The target is an RNA polymerase sigma-70 factor of the ECF subfamily from Clostridium gasigenes.

Target sequence: MNEKELIQGLKDGKEKYLYILIDHYGKLFHGIIKSVLCSSHEESFIDQCYNDVILTIWFNIKKYDENKGPFKNWLISLIRFKSIDFKRSCNKMYRNEVLSPNLEDSCNILSEIIKTEEKAELIKAIESLDEIDREVFKLRFLEESTIDDISSKLKISKSTVYTRISRGKIKLKNIIEGVTL

Starting minibinder sequence: SEEEFKELFEDYLDDLIENPEHALEQFGGAETLEELKAKAIDFAEMFAGSFSPEFLESLGEEKLEELYEAYKEAQ

Backbone model:
């Protein structure tokens, strides 16, 4: 499998190529993530970060431009950037849990949905949502947009954004677990 | 927000300054500060394409200079 074929398969949304990507680059991904998430309180989140990275690659692969640099370098940059983003989120949650009520963050709920062996099924499930739910999840999960920003960008009420996130998490969990609502 | 993204991007640049071998992998071929800035902004635009061009041009100015010095030393 040459690199050009792998990239095109990913851009075409063919989940077979996501497994090939993981098989070829998985050790590199984990190595980079571990180098960033190196504190003891961060170690338990490495698998969650890995899943987030996989989804980020999947949803951003169409933005890769081979004229701007090699694919491996694009992957490394993206992974380091997302790992640092994830580290900032993990450290905020760690400090907030010490000082504030123990409310579940969207990061924890999403990580419960994402399992290593179900990554391709999660991506497929997100793509199977209606267009509005799909965009809500892309904005919330990949861009870490606030509820206010999502409401403004999609021109829907904040209440609707919350409802679509809550229902969408249930839909995704049911699709992945094979339970239909 | 633009402000939250700026903080994230500066933390990313700090990571590169502390690990300049990764900057060589990311931005290899940049021979001037301006070329390094252009490559870094192109990367940032991937995550922040909805933000204004003026904001993108302002990202990480001082830290990009620090990165350039670390980048040159790593060559």
């Amino acid at each position: 499998m040459n690199e050009k074929e792998l990239i095109q398969g990913l851009k075409d949304g063919k989940e077979k190529y996501l497994y090939i990507l993981i098989d070829h680059y998985g050790k590199l991904f984990h190595g980079i993530i571990k180098s960033v998430l190196c504190s003891s309180h961060e170690e338990s989140f490495i698998d969650q970060c890995y899943n987030d990275v996989i989804l980020t690659i999947w949803f951003n692969i169409k933005k890769y431009d081979e004229n701007k640099g090699p694919f491996k370098n694009w992957l490394i940059s993206l992974i380091r950037f997302k790992s640092i983003d994830f580290k900032r989120s993990c450290n905020k949650m760690y400090r907030n849990e010490v000082l504030s009520p123990n409310l579940e963050d969207s990061c924890n709920i999403l990580s419960e949905i994402i399992k290593t062996e179900e990554k391709a099924e999660l991506i497929k499930a997100i793509e199977s949502l209606d267009e509005i739910d799909r965009e809500v999840f892309k904005l919330r999960f990949l861009e870490e947009s606030t509820i206010d920003d999502i409401s403004s960008k999609l021109k829907i009420s904040k209440s609707t954004v919350y409802t679509r996130i809550s229902r969408g998490k249930i839909k995704l969990k049911n699709i992945i677990e094979g339970v239909t609502l | 927000s633009e402000e939250e993204f700026k903080e994230l991007f500066e933390d990313y640049l700090d990571d590169l300054i502390e690990n300049p071998e990764h900057a060589l992998e990311q931005f290899g071929g940049a021979e001037t500060l301006e070329e390094l800035k252009a490559k870094a902004i192109d990367f940032a635009e991937m995550f922040a394409g909805s933000f204004s061009p003026e904001f993108l041009e302002s990202l990480g100015e001082e830290k990009l200079e620090e990165l350039y010095e670390a980048y040159k030393e790593a060559q």

None of these binders has been made or assayed, so every structure and binding effect here is a computed prediction.

The first mutant combines D11E, Y12F and M46N, and predicted affinity decreases. In the starting binder, D11 on helix 1 forms a salt bridge with target R88, and its neighbor Y12 rests against target F81 and I84. M46, on helix 3, lies against target K63 and W74 and has a backbone hydrogen bond to that lysine. The mutant cannot be placed reliably on the target, so the loss can't be traced to a particular contact or substitution. The starting design remains the current lead.

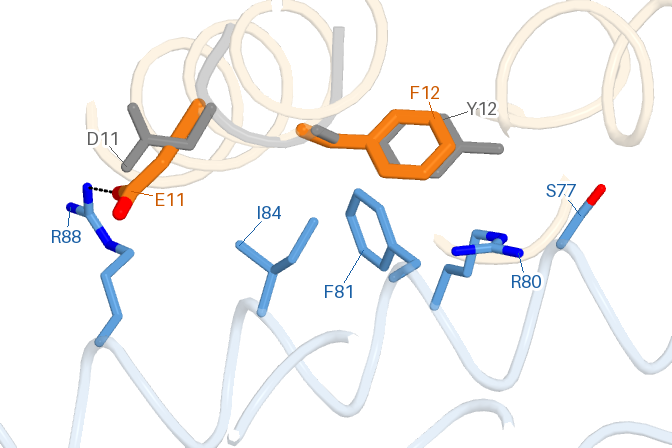
Binder substitutions Y12F and D11E near target S77, R80, F81, I84 and R88, with old side chains in gray, new ones in orange and target residues in blue. Only one of the repeated predictions is pictured each time, with dashes for its possible hydrogen bonds; a bond that most other predictions lack is treated as absent in the text.

D15G, also on helix 1, is computed to be unfavorable. The aspartate pairs with target R80 and touches I84, whereas glycine keeps no lasting contact with the target. Losing the side chain probably accounts for the result, and glycine's flexibility may also destabilize the helix.

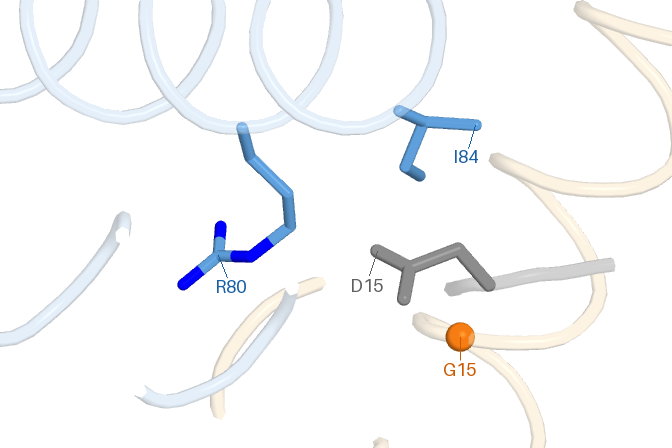
D15G with target R80 and I84.

With Q26D on helix 2, the modelled interaction gets stronger. Glutamine lies against target S77 and hydrogen bonds to it. Aspartate gives up that bond but forms a salt bridge with R80 and fits against I76, S77 and R80. The binder also repositions: its E25 now reaches target I76 and pairs with R80, and its D11 nestles against R88. Negative charge beside R80 seems to suit this surface, and the mutant becomes the current lead.

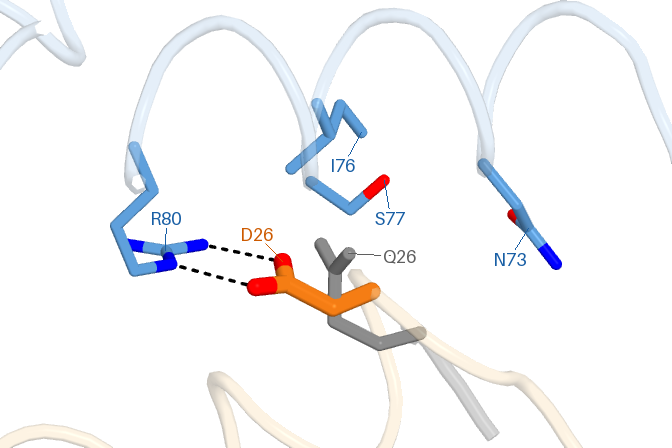
Q26D with target N73, I76, S77 and R80, the old binder superimposed on the new pose.

Together, D15L, H22F and E57A are predicted to be neutral. D15, which in the current lead contacts only target I84, becomes a leucine touching both I84 and R80. On helix 2, F22 stays against R80 but cannot make the histidine's hydrogen bond to it. Position 57, on helix 4, has no stable target contact either way. The pose moves, and binder Y12 loses I84. Gains and losses may be cancelling, and the substitutions are not kept.

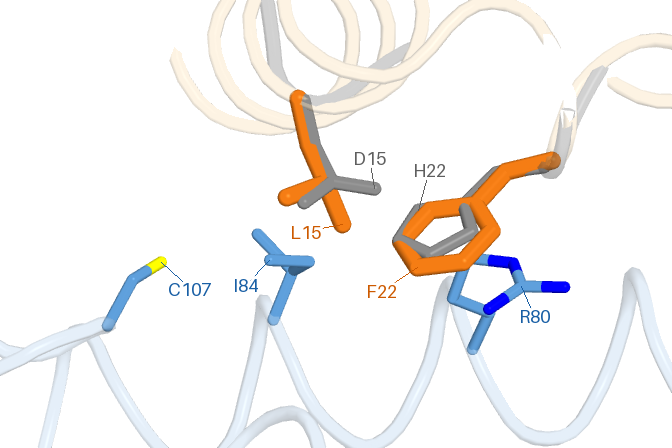
D15L and H22F with target R80, I84 and C107, the old binder overlaid on the new pose.

H22F alone is predicted to diminish binding. The ring again lies on target R80 without a hydrogen bond. Binder E25 gains a backbone hydrogen bond to target N73, but D11, Y12 and D26 lose their close fit against target R88, I84 and I76, respectively. This suggests that another substitution in the previous mutant was compensating, more plausibly D15L since it is at the interface.

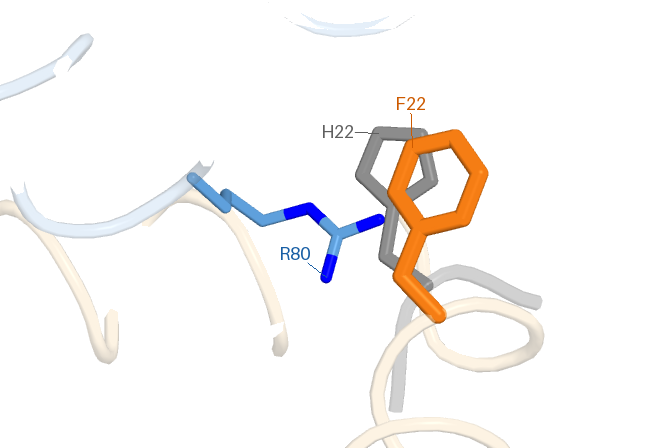
H22F beside target R80.

L56I leaves predicted affinity essentially unchanged. Neither isomer at this helix 4 position makes a persistent target contact, so a conservative swap has little to act on. Binder D26 slips off target I76 at no evident cost, and the current lead stays as it is.

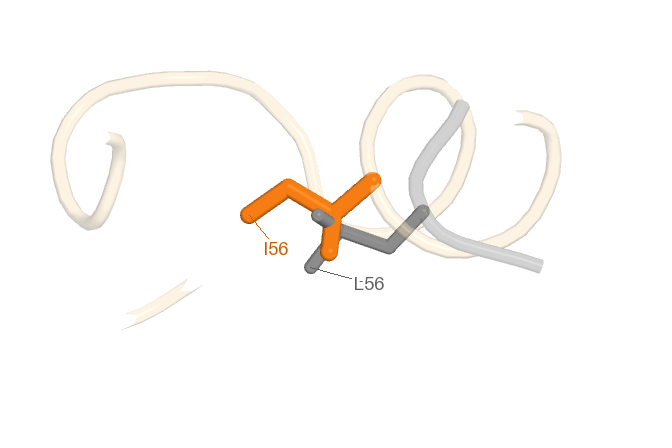
L56I, with no target residue close enough to be drawn.

The combination of E7D, F9L and E25Y is predicted to be strongly deleterious. On helix 1, shortening E7 breaks its salt bridge with target R88, while position 9 only grazes F81 with either side chain. On helix 2, Y25 keeps the contact with target I76 but has no charge to pair with R80. The binder shifts, and its D26 leaves I76. Weaker pairing with the arginines is a reasonable explanation, though the substitutions can't be separated here.

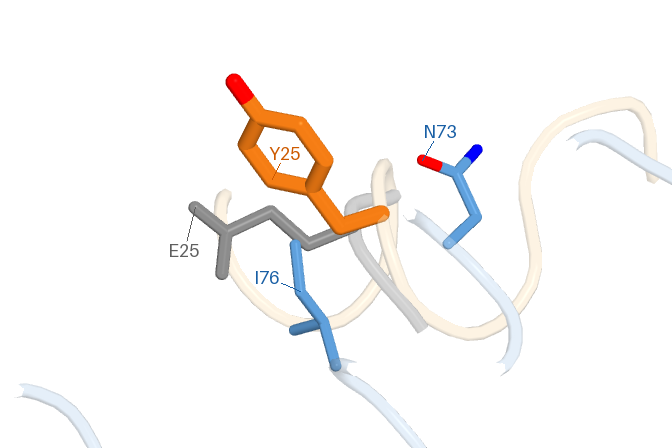
E25Y with target N73 and I76, the old binder superimposed on the new pose.

When M46N is made by itself, the modelled interaction gets weaker. The backbone hydrogen bond to target K63 survives, as it needs no particular side chain. However, the short, polar asparagine loses methionine's packing against target K63 and W74. The pose changes too, drawing binder L8 away from target R88 and D26 away from I76. This spot appears to need a long, nonpolar side chain.

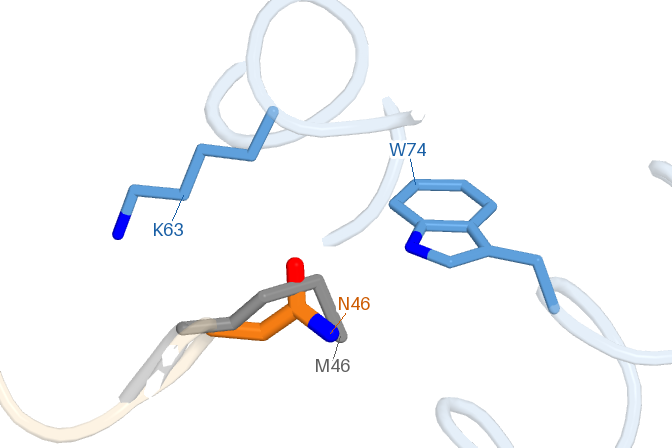
M46N with target K63 and W74.

L8F causes a large decrease in predicted affinity. The leucine on helix 1 sits among target F81, I84, D85 and R88, and with phenylalanine there the model finds no convincing bound arrangement. The likely reason is that a bigger, rigid ring doesn't fit the space leucine fills, although there are no new contacts to confirm that.

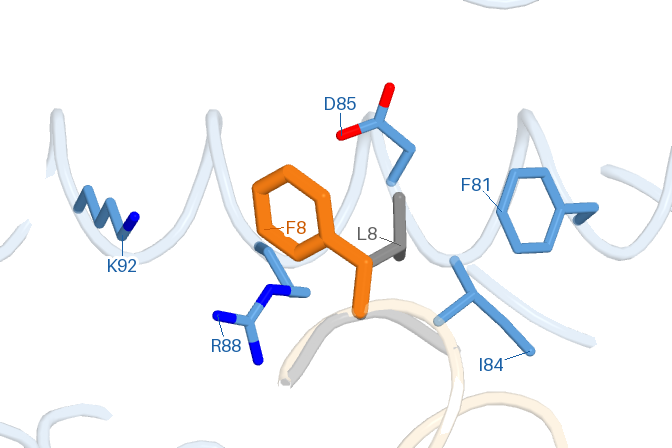
L8F with target F81, I84, D85, R88 and K92, the mutant laid onto the earlier design's pose.

A mutant carrying D11S, E25A and F47L is computed to be unfavorable. S11 loses the salt bridge to target R88 and A25 loses the one to R80, leaving both small side chains only brushing the surface. On helix 3, F47 touches target L78 and F81, while leucine reaches just F81. The binder moves, and its L8 loses R88. Every substitution removes an interaction, so any of them could contribute.

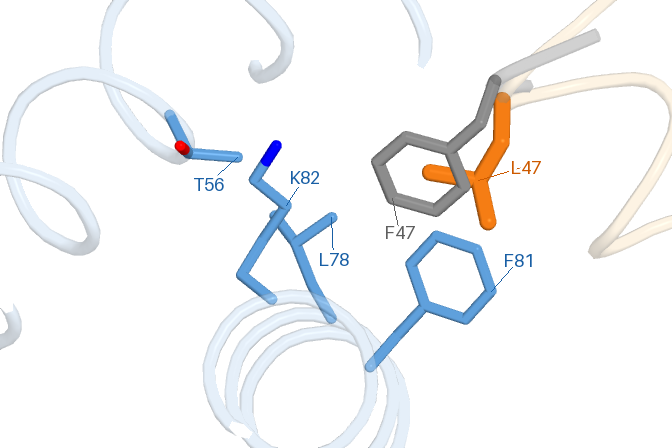
F47L with target T56, L78, F81 and K82.

D26E is predicted to diminish binding. Glutamate still pairs with target R80 and touches I76 and S77, but it no longer lies snugly against the arginine. In the altered pose, binder E25 loses both its salt bridge to R80 and its contact with I76. Charge alone is apparently not enough at position 26. The shorter aspartate, unlike glutamine or glutamate, seems to let its neighbor engage R80 as well.

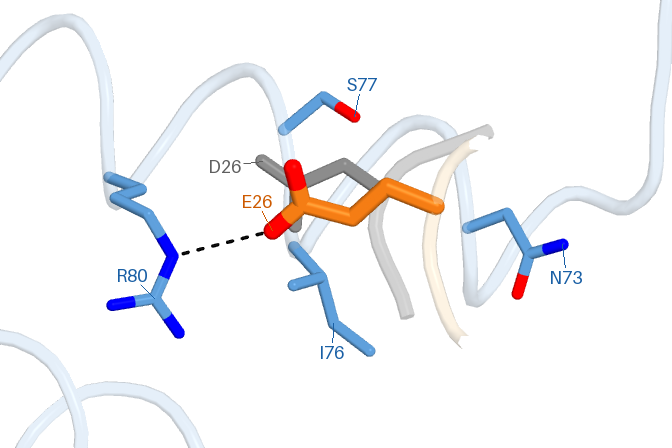
D26E with target N73, I76, S77 and R80.

With H22F, F47L and E66F together, predicted affinity increases. As before, F22 lies on target R80 without the hydrogen bond, and L47 keeps F81 but loses L78. On helix 5, E66 has no lasting target contact, whereas F66 settles against K158, S159 and Y162 on a separate patch of the target. The binder shifts so that its D14 and I17 also meet Y162, D14 with a hydrogen bond, while its Y12 and D26 let go of target I84 and I76.

Since H22F alone is predicted to be deleterious and F47L gives up a contact, the new patch around F66 is a plausible source of the gain, but no mutant isolates E66F. All three substitutions enter the current lead.

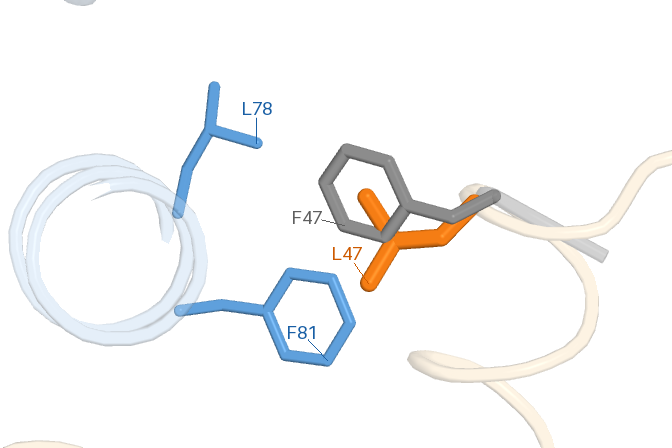
F47L with target L78 and F81, the old binder overlaid on the new pose.

Added to this background, D15L is predicted to boost binding. The aspartate here touches only target I84, with none of the salt bridge it has in the starting design. Leucine contacts both I84 and R80, presumably using the hydrocarbon part of the arginine. Once the acid has no partner, a helix-friendly hydrophobic residue seems to make better use of the space, which glycine would simply leave empty. This mutant is now the current lead.

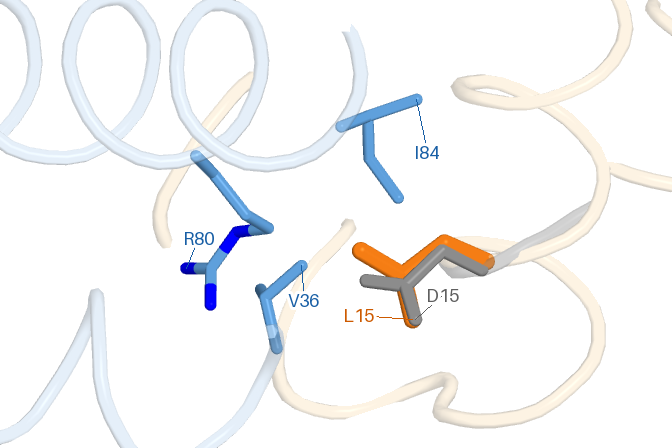
D15L with target V36, R80 and I84.

F43Y, on helix 3, is computed to be highly unfavorable. Phenylalanine sits against target S77, L78 and F81, and tyrosine retains only S77. The added hydroxyl probably cannot be accommodated in this largely nonpolar spot and displaces the ring. New contacts elsewhere, from binder F9, Y12 and F22 to target F81, I84 and S35, don't make up for it.

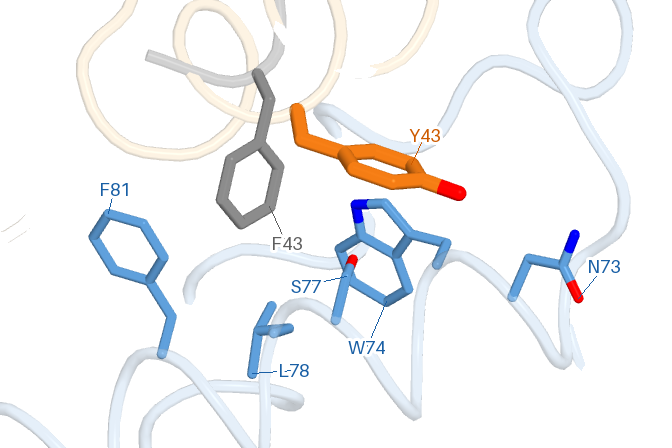
F43Y with target N73, W74, S77, L78 and F81.

F43W also makes the modelled interaction weaker, though less severely. Tryptophan holds on to target S77 and F81 and adds a hydrogen bond to S77, but it too loses L78. Binder E7, F9 and Y12 pick up contacts, while on the other patch D14 loses a salt bridge with target R140 and P20 leaves S166. Phenylalanine seems to fit better than either larger ring.

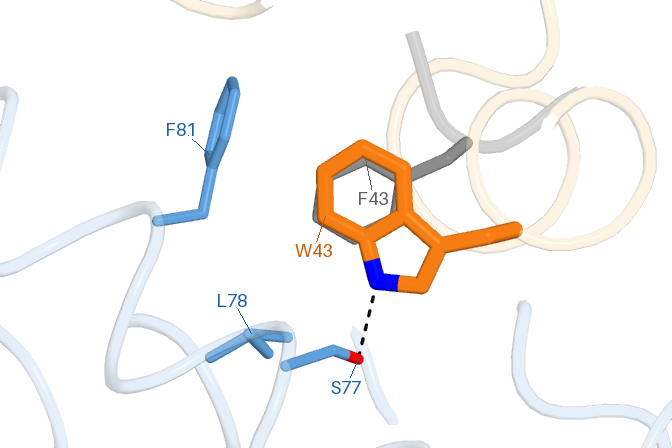
F43W with target S77, L78 and F81.

Combining I17F, F43N and K63F in the binder sharply decreases predicted affinity. In the current lead, I17 rests on target Y162, the binder's own K63 on helix 5 only skims that tyrosine, and F43 occupies the S77, L78 and F81 site. No dependable pose emerges for the mutant. A small polar residue at 43 is a natural suspect, but the new rings near Y162 could also be responsible.

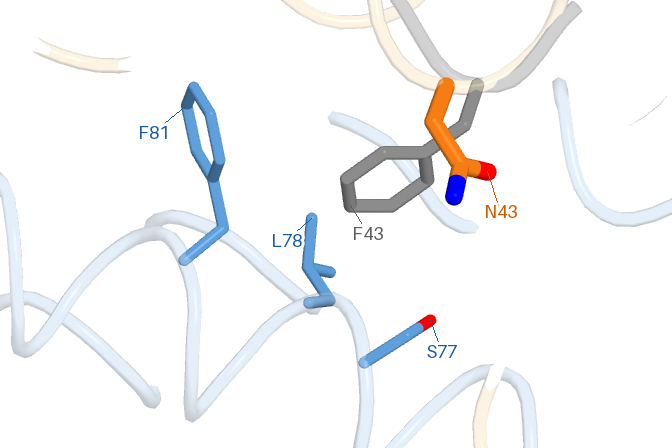
F43N with target S77, L78 and F81, the mutant laid onto the earlier design's pose.

Y12H is predicted to be strongly deleterious. The tyrosine on helix 1 lies against target R80 and F81, and histidine keeps both and even adds I84, so the contacts don't explain the loss. One possibility is that the smaller, more polar ring is less suited to burial there.

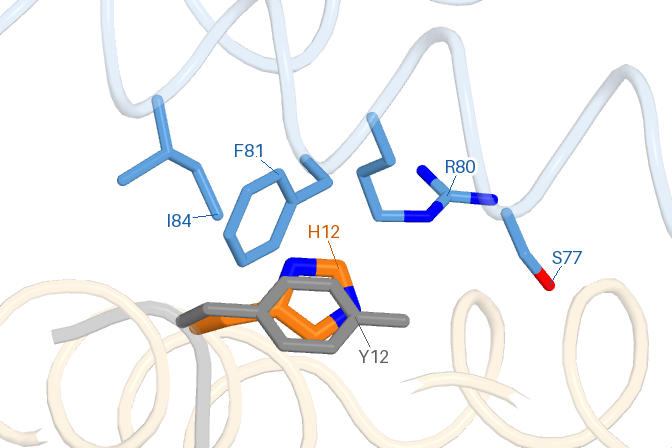
Y12H with target S77, R80, F81 and I84.

E7V is predicted to be neutral and is not adopted. Valine gives up the salt bridge to target R88 and hardly reaches it. That pairing therefore looks dispensable in this background, perhaps because binder D11 engages the same arginine. It also hints that the lost E7 bridge was not the main problem in the earlier mutant containing E7D.

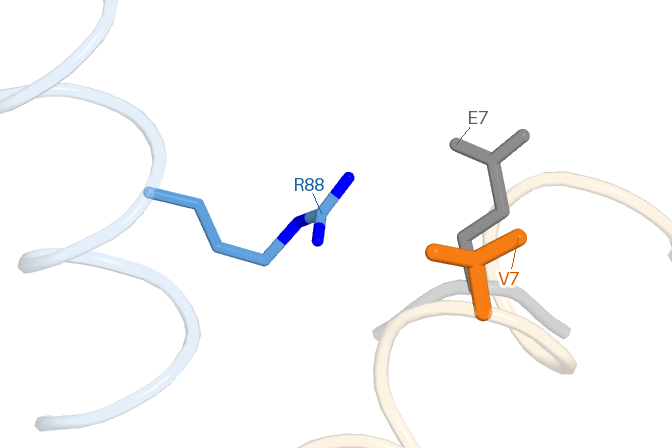
E7V beside target R88.

The best design overall carries D15L, H22F, Q26D, F47L and E66F. It has a confidently modelled interface and is predicted to bind much more strongly than the starting design.

Final sequence: SEEEFKELFEDYLDLLIENPEFALEDFGGAETLEELKAKAIDFAEMLAGSFSPEFLESLGEEKLEFLYEAYKEAQ

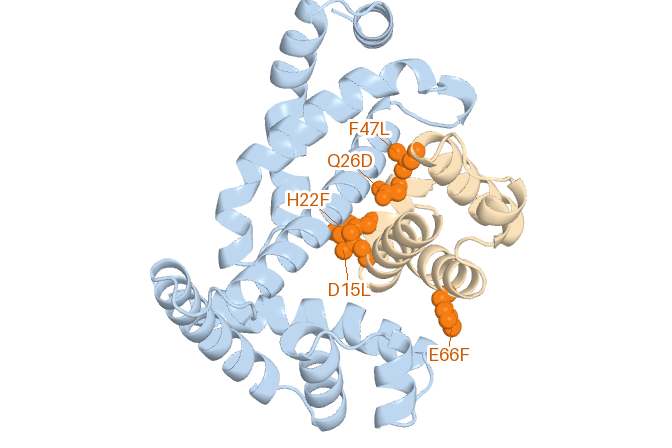
The whole final complex, with the target in pale blue, the binder in pale orange and the side chains that differ from the start as orange spheres.

For this target, the predictions favor closely fitting, mostly nonpolar side chains along the helix that runs from W74 to R88. On the binder, that means leucine at 8, tyrosine at 12, leucine at 15, phenylalanine at 43 and methionine at 46. They favor acids facing the target's arginines, above all a short aspartate at 26 that shares R80 with E25. Binder D11 pairs with target R88, while the charge at 7 appears optional.

The favored design also reaches the patch around target Y162, with binder F66 and I17 providing packing, D14 a hydrogen bond, and D14, E18 and E62 salt bridges to nearby R140, K169 and K158. Support for F66, like that for F22 and L47, comes only from their combination.

The predictions argue against enlarging L8 or F43, putting smaller polar residues at 12 or 46, placing glycine at 15, lengthening D26, and making H22F on its own.